The target is Rps20, a protein of the cytosolic 40S ribosomal subunit, from a fungus of the order Sordariales.

Target sequence: MSGYNKEKEFGEAPKVHKIRITLSSRKVQALEKVCSELLERAKSKDLKAKGPVRLPTKTLKIMTRKTPCGEGSKTWDLYEMRIHKRLIDLTAPTEVVKQIIINIEAGVEVEVTIAA

The binder is an antibody Fv, with VH and VL each numbered sequentially along the chain.

Starting design: VH: QVQLTESGPGLVAPSQSLSITCTVSGFKLTIYDVHWVRQPPGKGLEWLVVIKSNGSTKYNSALKSRLSISKDNSKSQVFLKMNSLQTDDTAMYYCARGDVSQYWGQGTTLTVSS VL: DIELTQSPATLSVTPGDSVSLSCRASQSLIGGHHWYQQKSHESPRLLIKYALMLESGIPSRFSGSGSGTDFTLSINSVETEDFGMYFCQQSESIPPTFGGGTKLEIK

In silico complex, binder last:
């Protein structure tokens, strides 16, 4: 790291973070709509945004007895839940990201992590 | 290269209507919002209206009854109309891209004089 | 509406001086605060976005600071090209509003 010091230059001394927004939902249509909305908000705010990046779908499987009382033949139902994930990367102060992620549609979970 | 250019009538009599056009290049109106902002001579800036990339609009409530905004995405033009002009509507009118306005037009002067 | 009050109204300085311009908001802002420069007969020029971020192409002698209701634009070693009007803006709440401006003039 050769004496390069961008943090000391004016305008870049305040902390700007690489922020990762991870979005997950059971509803793929809602997830894609929210991703599109967040990217539009970032563009409107003159922020650099990358994504959405599709992450592997998590599949949850639950087996239950077909009869609630446990009588009869031992048979099972398989219930399957798919959780879709996307990520969006932004470079901005954390307070600005809070403005972008406000009023997110119900059913979409949002996780914000700071990458630097 | 991103440019916005306003064109308007310059001089208008009181009680008449104004139509100003913002012609944009270097970006698509289907992606970016466009705002109108005015500045009376020697005074500060007053936000008027936004037309968003999806076509929805938000107006300054004090002026909403007199303003309308529309756009033609294929012609890269945004249209501002203002009715019932008064002398205190005399100002420089700017169009600008986005909530945080890096790109502004050069402005067009409107003078409302009897 | 969120009011922005800029102070002082006028700053008279000599090139080479360092100055700070103040903008106070009537309500706390989360981060939608910006600074513009406007020279005579020109459209506004964005200097600082989101209180802290220097816009590309703006000299590093400009910097922004502050949060909540108090925001500051600092110019380190004013140059002759910096004289003109400075406006703050909030874009957090509709309607977006601007401050009344600070005139930076040569002493």
């Amino acid at each position: 790291m050769s004496g390069y010091n961008k943090e000391k230059e004016f305008g870049e001394a305040p902390k700007v973070h690489k922020i990762r927004i991870t979005l997950s939902s059971r509803k793929v249509q809602a997830l894609e709509k929210v991703c599109s909305e967040l990217l539009e908000r970032a563009k409107s705010k003159d922020l650099k945004a990358k994504g959405p990046v599709r992450l592997p779908t998590k599949t949850l499987k639950i087996m239950t007895r077909k009869t609630p009382c446990g009588e009869g033949s031992k048979t099972w139902d398989l219930y399957e839940m798919r959780i879709h994930k996307r990520l969006i990367d932004l470079t901005a102060p954390t307070e600005v990201v809070k403005q972008i992620i406000i009023n997110i549609e119900a059913g979409v979970e949002v996780e914000v992590t700071i990458a630097a | 290269q991103v440019q916005l250019t306003e064109s308007g009538p310059g001089l208008v009599a009181p009680s008449q209507s104004l139509s100003i056009t913002c012609t944009v290049s270097g970006f698509k109106l289907t992606i970016y919002d466009v705002h109108w902002v005015r500045q009376p001579p020697g005074k500060g800036l007053e936000w008027l209206v936004v037309i968003k990339s999806n076509g929805s609009t938000k107006y300054n409530s004090a002026l909403k009854s007199r303003l309308s905004i529309s756009k033609d995405n294929s012609k890269s033009q945004v249209f501002l109309k203002m009715n019932s002009l008064q002398t205190d509507d005399t100002a420089m009118y700017y169009c600008a891209r986005g909530d945080v306005s890096q790109y502004w037009g050069q402005g067009t002067t409107l003078t409302v004089s009897s | 509406d969120i009011e922005l009050t800029q102070s002082p109204a006028t700053l008279s300085v000599t090139p080479g001086d360092s100055v700070s311009l103040s903008c106070r908001a009537s309500q706390s802002l989360i981060g939608g605060h910006h600074w513009y420069q406007q020279k005579s007969h020109e459209s506004p020029r964005l200097l600082i976005k989101y209180a802290l971020m220097l816009e590309s192409g703006i000299p590093s002698r400009f910097s922004g600071s502050g949060s909540g209701t108090d925001f500051t634009l600092s110019i380190n070693s004013v140059e002759t090209e910096d004289f003109g009007m400075y406006f703050c803006q909030q874009s957090e709440s509709i309607p977006p509003t601007f401050g009344g401006g600070t005139k930076l003039e040569i002493k």

The site on the target spans a loop at P14 to V16, a helix carrying E40, K43 and K45 that runs into a loop at D46 and L47, and a stretch from T91 to Q99 that passes from strand through loop to helix. All structures and binding effects here come from computation, and none has been measured. Each mutant is built on and compared with the template, meaning the best design so far. The starting design, which serves as the first template, has no reliable modelled placement on the target.

VL L52V, in CDR-L2, is predicted to stabilize the complex. The Fv now settles into a defined position, with the valine against target P14. A compact hydrophobic side chain suits a proline ring, and the longer leucine may have crowded it, though there are no trustworthy earlier contacts to compare. This mutant becomes the template.

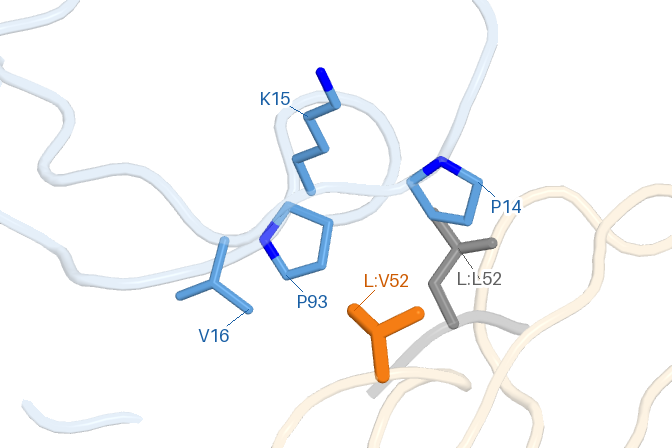
VL L52V beside target P14, K15, V16 and P93, with the old side chain gray, the new one orange and the target's residues blue. Here and below, any dashes link polar atoms that lie close in one sampled model; the text counts only contacts that most of the models share.

Pairing VL K49F in the framework with VL Y50F in CDR-L2 makes the modelled interaction far weaker. In the template, VL K49 forms a salt bridge with target D46 and hydrogen-bonds to its backbone. VL Y50 hydrogen-bonds to the backbone of target K45 and packs against K45, L47, P93 and V96. Phenylalanine side chains can supply none of those polar bonds, which may be why the mutant cannot be placed reliably. Neither swap is kept.

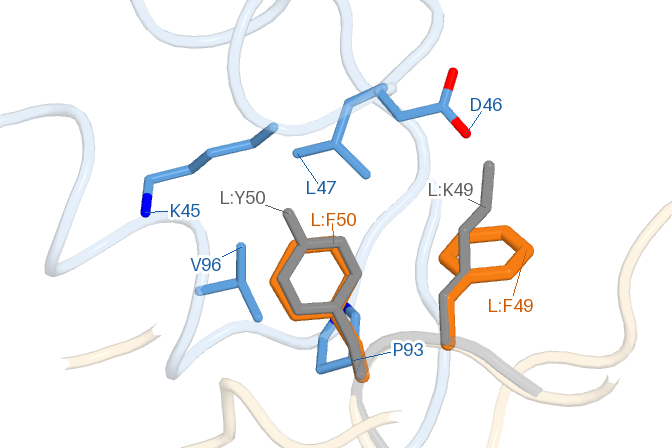
VL K49F and Y50F laid onto the template's pose, near target K45, D46, L47, P93 and V96.

With VH D33N in CDR-H1 and VL G31N in CDR-L1, predicted affinity is about the same. Both positions go from marginal contact to hydrogen bonding. VH N33 bonds to target S44, while VL N31 bonds to target Q99 and the E95 backbone and packs on E95 and V96. Elsewhere, VH D99 trades packing on target S44 for a hydrogen bond, and VH S53 loses its bond to target E40. Gains and losses may cancel, and the template stands.

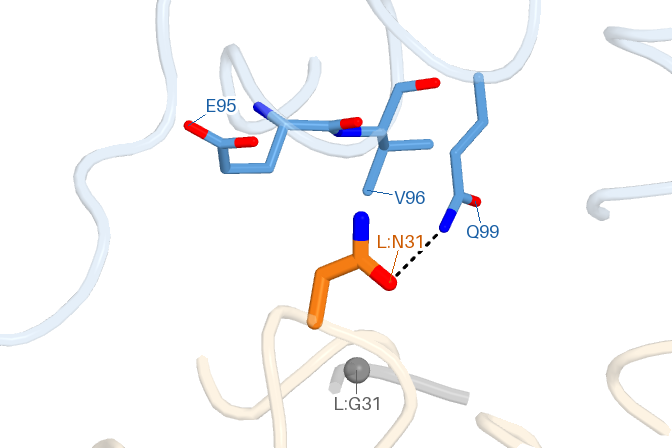
VL G31N with target E95, V96 and Q99.

The mutant combining VH Y32L (CDR-H1), VH S53T (CDR-H2) and VL K49Q underperforms badly in silico. No dependable pose remains. In the template, VH Y32 only grazes target K43, VH S53 hydrogen-bonds to target E40, and VL K49 pairs with target D46. Neutral glutamine cannot keep that salt bridge, a plausible cause, although the swaps cannot be separated. All are dropped.

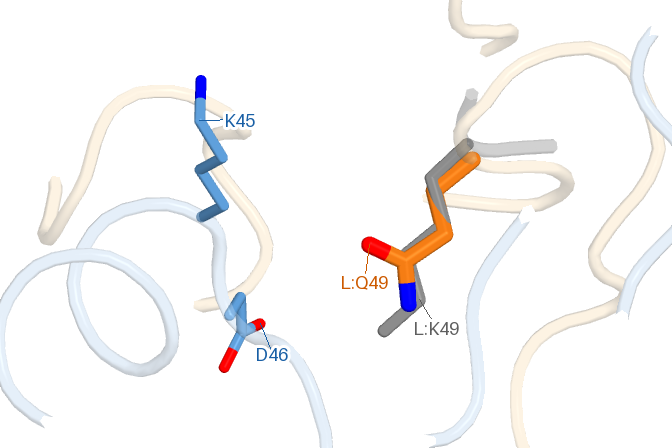
VL K49Q next to target K45 and D46.

Together, VH Y32V, VH Q102G (CDR-H3) and VL V52D are predicted to destabilize the complex severely. The two VH residues had only fleeting contact, with target K43 and D46 respectively, whereas VL V52 rested on target P14. Putting a carboxylate against that nonpolar ring is likely to be costly, but any of the swaps could contribute to the loss of a defined pose. The template is unchanged.

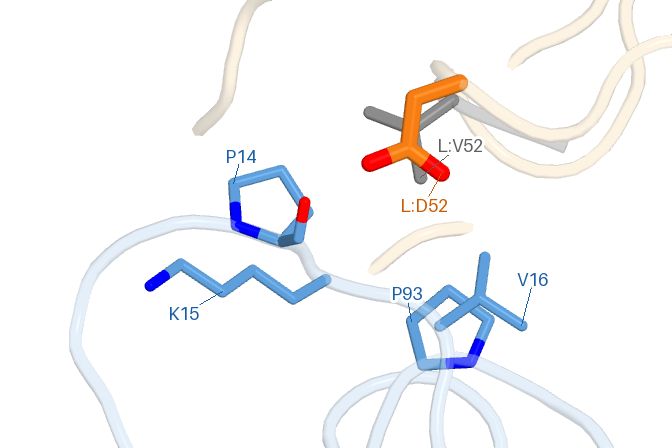
VL V52D overlaid on the template's pose, with target P14, K15, V16 and P93.

Predicted affinity falls steeply when VH V100Y in CDR-H3 joins VL Y50G and VL V52F. VH V100 had merely skimmed target S44, K45 and D46. Glycine at VL 50 removes the whole side chain that lay against target K45, L47, P93 and V96, and phenylalanine at VL 52 may be too bulky beside target P14. The model finds no convincing arrangement, and the mutant is set aside.

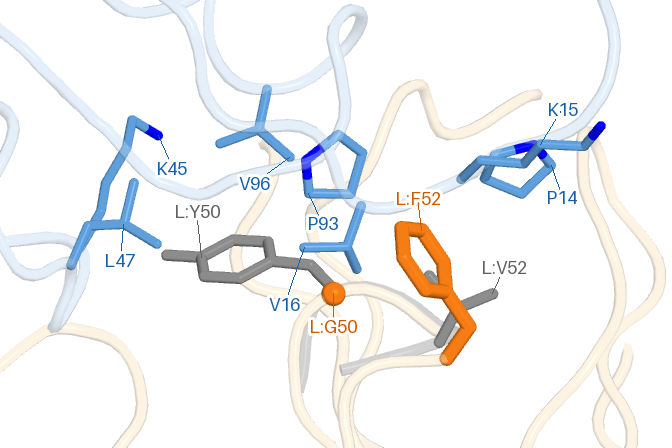
VL Y50G and V52F laid onto the template's pose, among target P14, K15, V16, K45, L47, P93 and V96.

VL Y50D alone is predicted to bind much more weakly. This swap isolates the tyrosine, and without it the Fv has no settled position. Aspartate is probably too short to reach the backbone of target K45, and it brings a charge to the nonpolar surface of L47, P93 and V96. The template keeps VL Y50.

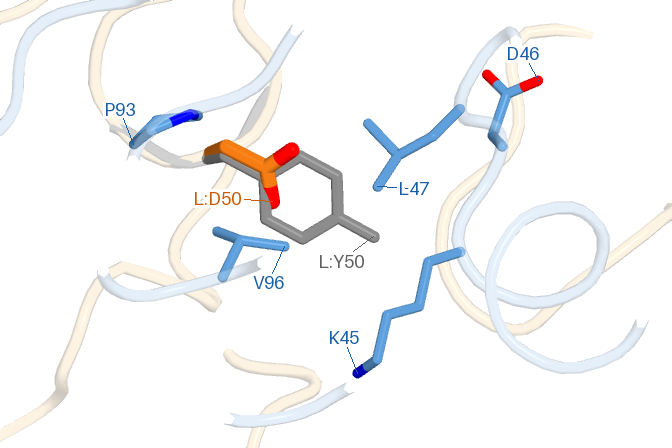
VL Y50D superposed on the template's pose, facing target K45, D46, L47, P93 and V96.

The mutant carrying VH D99E in CDR-H3 and VL G31Y outperforms the template in silico. Where glycine hardly reached target V96 and Q99, the tyrosine ring lies against E95, V96 and Q99. VH E99 gives up the backbone hydrogen bond and packing that aspartate had with target S44, retaining only a light touch. The added cover over the target helix looks the likelier source of the gain, but neither swap is tested alone. Both enter the template.

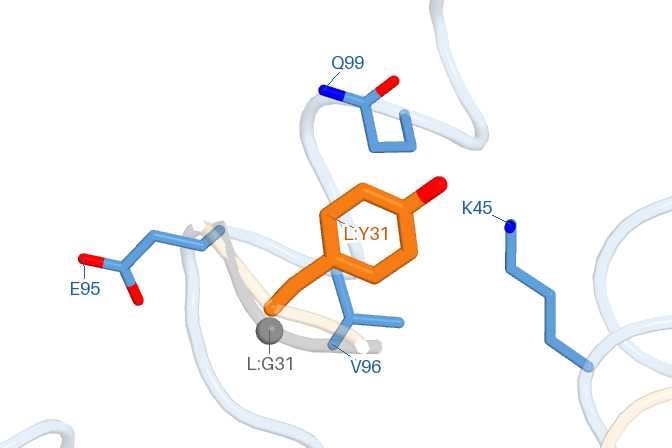
VL G31Y with target K45, E95, V96 and Q99.

VH I31S, in CDR-H1, leaves the modelled interaction essentially level. Isoleucine packs against target K43, while the smaller serine just brushes E40 and K43. That hydrophobic contact therefore seems to contribute little. The swap is not adopted here.

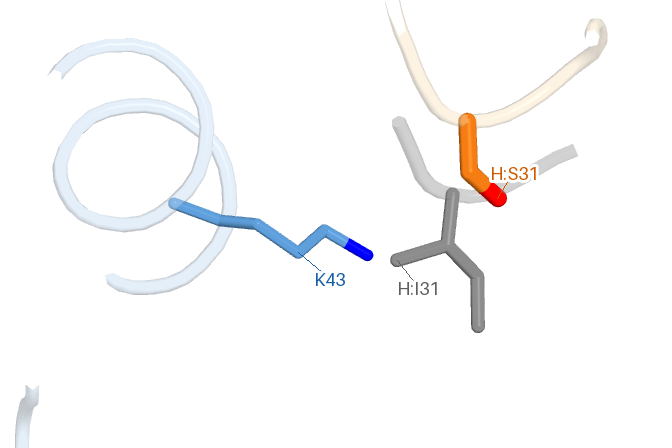
VH I31S beside target K43.

VH Q102A with VL I30S, in CDR-L1, is predicted to bind more weakly. VH 102 stays at the fringe of target D46, but serine at VL 30 loses most of the isoleucine's packing on target E95. Nearby, VL Y31 shifts its contact from target Q99 to P93, and VL Y50 loses P93. The disturbance of these tyrosines may matter more than the swapped side chains' own contacts. Neither swap goes forward.

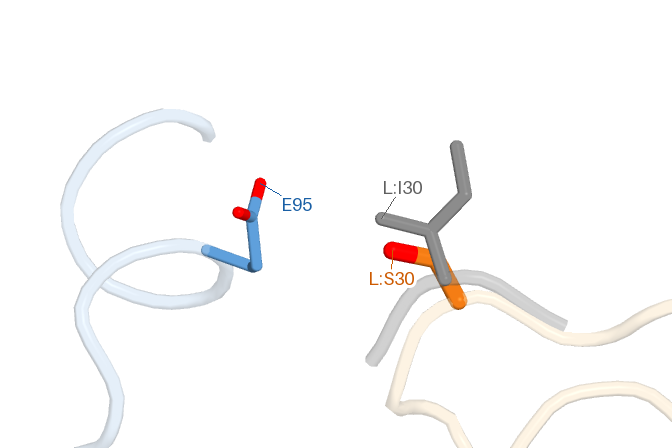
VL I30S beside target E95.

Predicted affinity rises when VH I31S is combined with VH Q102N and VL I30K. This time VH S31 replaces the packing on target K43 with a backbone hydrogen bond to it. VH N102 has no lasting contact, VL K30 only grazes target E95, and VH S53 loses its bond to target E40. Lysine may complement the acidic E95 at a distance, though no salt bridge appears. Since VH I31S was neutral alone, the gain seems to need at least one of its partners, and the contacts do not say which. All three swaps join the template.

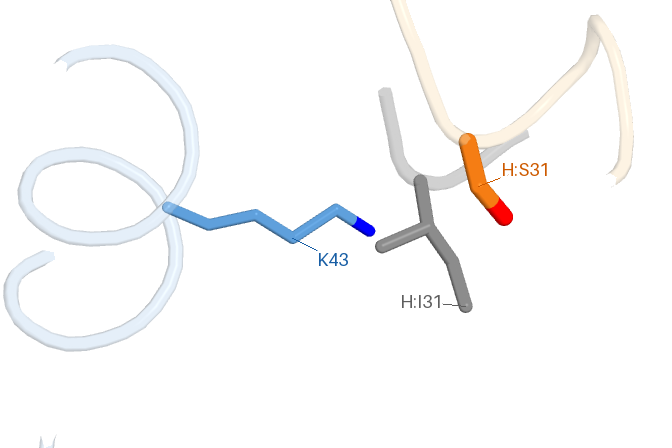
VH I31S with target K43.

VL Y31L together with VL E55H, in CDR-L2, strongly destabilizes the predicted complex. Leucine keeps target E95 and V96 but exchanges Q99 for P14 and P93. Histidine removes an acid that sat close to target D46, and scarcely contacts that residue. Meanwhile VL Y50 loses target P93, VL V52 loses K15, and framework VL S67 loses P14. The light chain appears to sit less well overall, outweighing any relief of charge repulsion. The template stays.

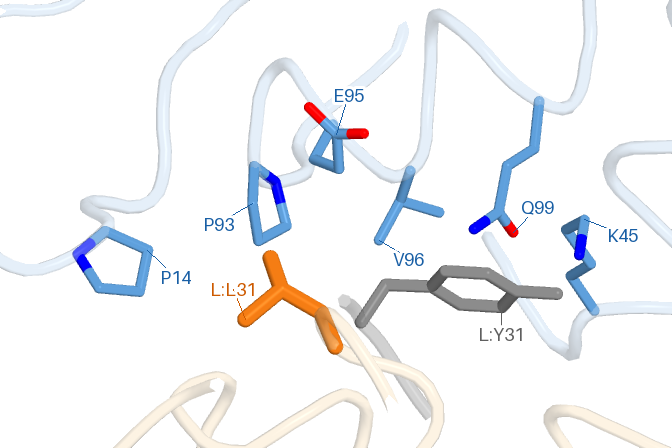
VL Y31L among target P14, K45, P93, E95, V96 and Q99.

For VL I94D, in CDR-L3, the modelled interaction gets weaker. Neither side chain holds a steady contact with the target. VL M53 picks up target P93 and VL S67 lets go of P14, but these shifts do not clearly explain the result. Isoleucine is retained.

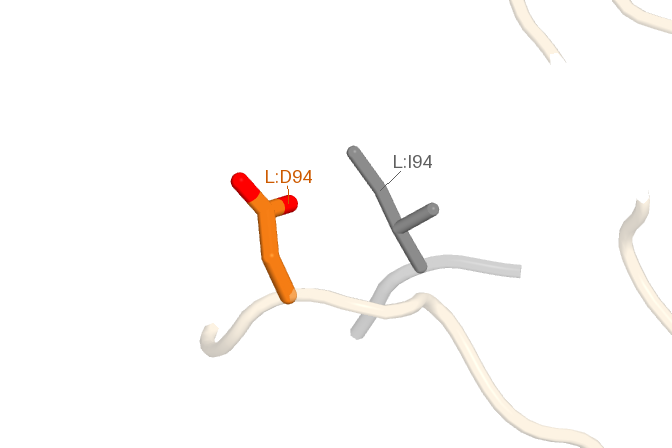
VL I94D, with no target residue near enough to be drawn.

VL V52M underperforms the template by a wide margin in silico. Yet methionine keeps target P14 and K15 and adds V16, VH D33 gains a hydrogen bond to target S44, and VH E99 gains a salt bridge with target K45. The only contact lost is that of VL S67 with target P14. The longer side chain may nudge the Fv out of its best fit, in line with valine's advantage over leucine. Extra contacts need not mean a better design, and valine stays.

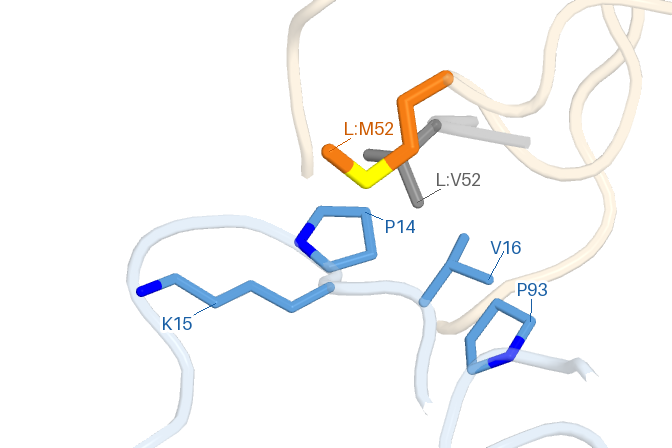
VL V52M against target P14, K15, V16 and P93.

The combination of VH Y32L, VL Y50K and VL V52P is predicted to bind far more weakly. The original residues all pack on the target: VH Y32 on K43, VL Y50 on the surface around L47, and VL V52 on P14 and K15. Lysine lacks the flat ring, and proline may distort CDR-L2. With no credible pose, the blame cannot be divided, and none of the swaps is kept.

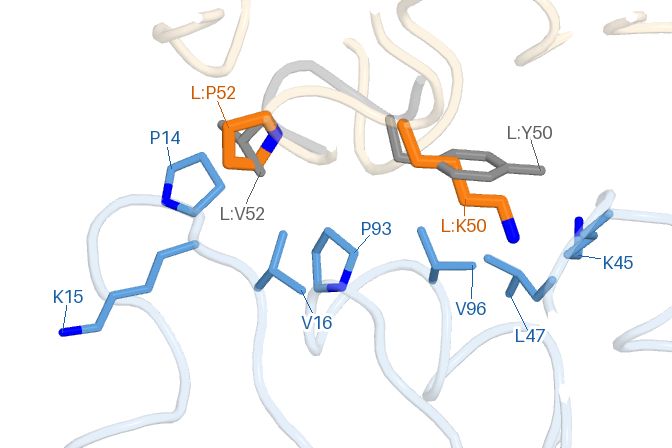
VL Y50K and V52P laid onto the template's pose, with target P14, K15, V16, K45, L47, P93 and V96.

With VH Y32H and VL E55A, predicted affinity falls. Histidine still packs on target K43, while alanine ends both the close approach of like charges at target D46 and any steady contact there. Removing that apparent repulsion again fails to produce a better mutant. The smaller ring may cover K43 less well, or the glutamate may have a role that the contacts do not reveal. The template is retained.

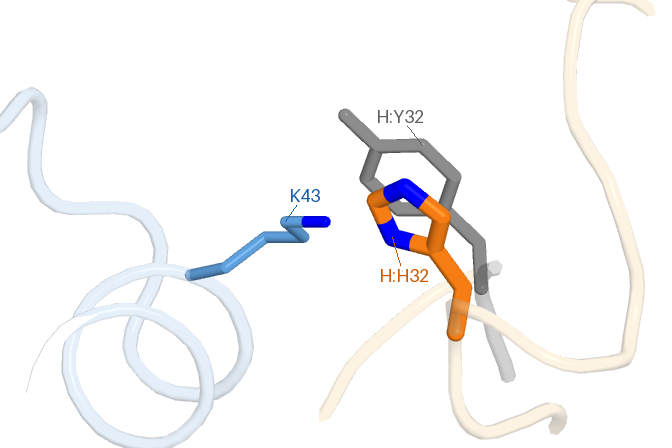
VH Y32H beside target K43.

VL K30R makes no appreciable difference in silico. Arginine skims target E95 as lysine does and adds a faint contact with Q99. The two basic side chains seem interchangeable at this edge of the site, and lysine remains.

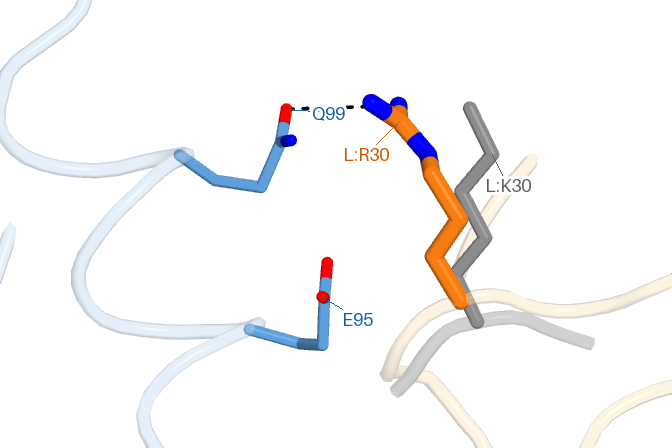
VL K30R near target E95 and Q99.

VH S31T, VH Y32R and VL Y50P together are predicted to destabilize the complex greatly. The Fv can no longer be positioned with confidence. Both VH residues had engaged target K43, and arginine would bring a like charge beside it. Proline at VL 50 removes the ring and hydroxyl that engaged target K45 and its neighbours, which may be enough, given the result for VL Y50D. The swaps are discarded.

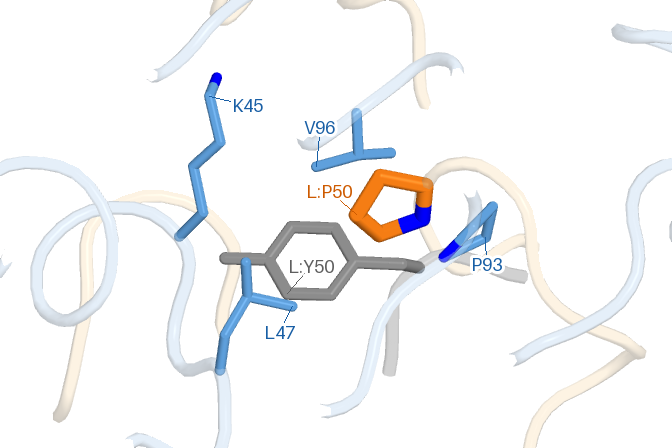
VL Y50P overlaid on the template's pose, with target K45, L47, P93 and V96.

The best design overall carries VH I31S, D99E and Q102N with VL I30K, G31Y and L52V. It far outperforms the starting design in silico, although its predicted interface is only moderately confident.

Final design: VH: QVQLTESGPGLVAPSQSLSITCTVSGFKLTSYDVHWVRQPPGKGLEWLVVIKSNGSTKYNSALKSRLSISKDNSKSQVFLKMNSLQTDDTAMYYCARGEVSNYWGQGTTLTVSS VL: DIELTQSPATLSVTPGDSVSLSCRASQSLKYGHHWYQQKSHESPRLLIKYAVMLESGIPSRFSGSGSGTDFTLSINSVETEDFGMYFCQQSESIPPTFGGGTKLEIK

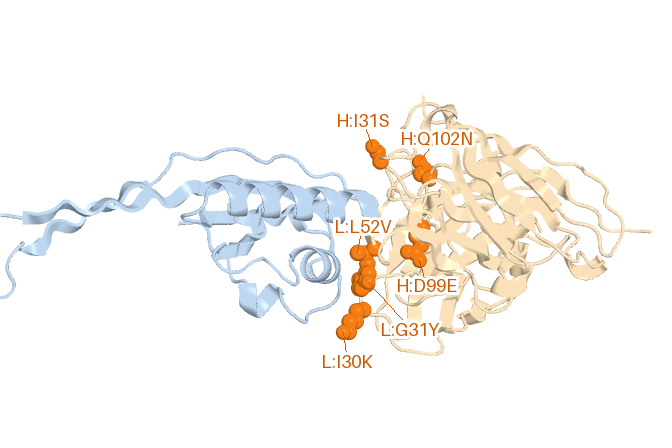
The whole final complex, with the target pale blue, the binder pale orange and the side chains that differ from the start as orange spheres.

The predictions favor an interface carried mainly by VL, in and around CDR-L2. They favor tyrosine at VL 50, with its ring against target K45, L47, P93 and V96 and a hydrogen bond to the K45 backbone. At VL 52 they favor a compact hydrophobic residue, valine, against target P14 and K15, supported by VL M53 on target V16 and L47 and VL S67 on P14. Lysine at VL 49 supplies the positive charge for target D46, and tyrosine at VL 31 covers target E95, V96 and Q99, though both were changed only alongside other swaps.

At the edges, the models favor keeping VH Y32 against target K43, accept either serine or isoleucine at VH 31, and accept either lysine or arginine at VL 30 near target E95. They argue against replacing VL Y50, lengthening VL 52 or putting aspartate at VL 94, and, less directly, against losing the charge at VL 49. They also give no support to removing VL E55 simply because it lies near target D46.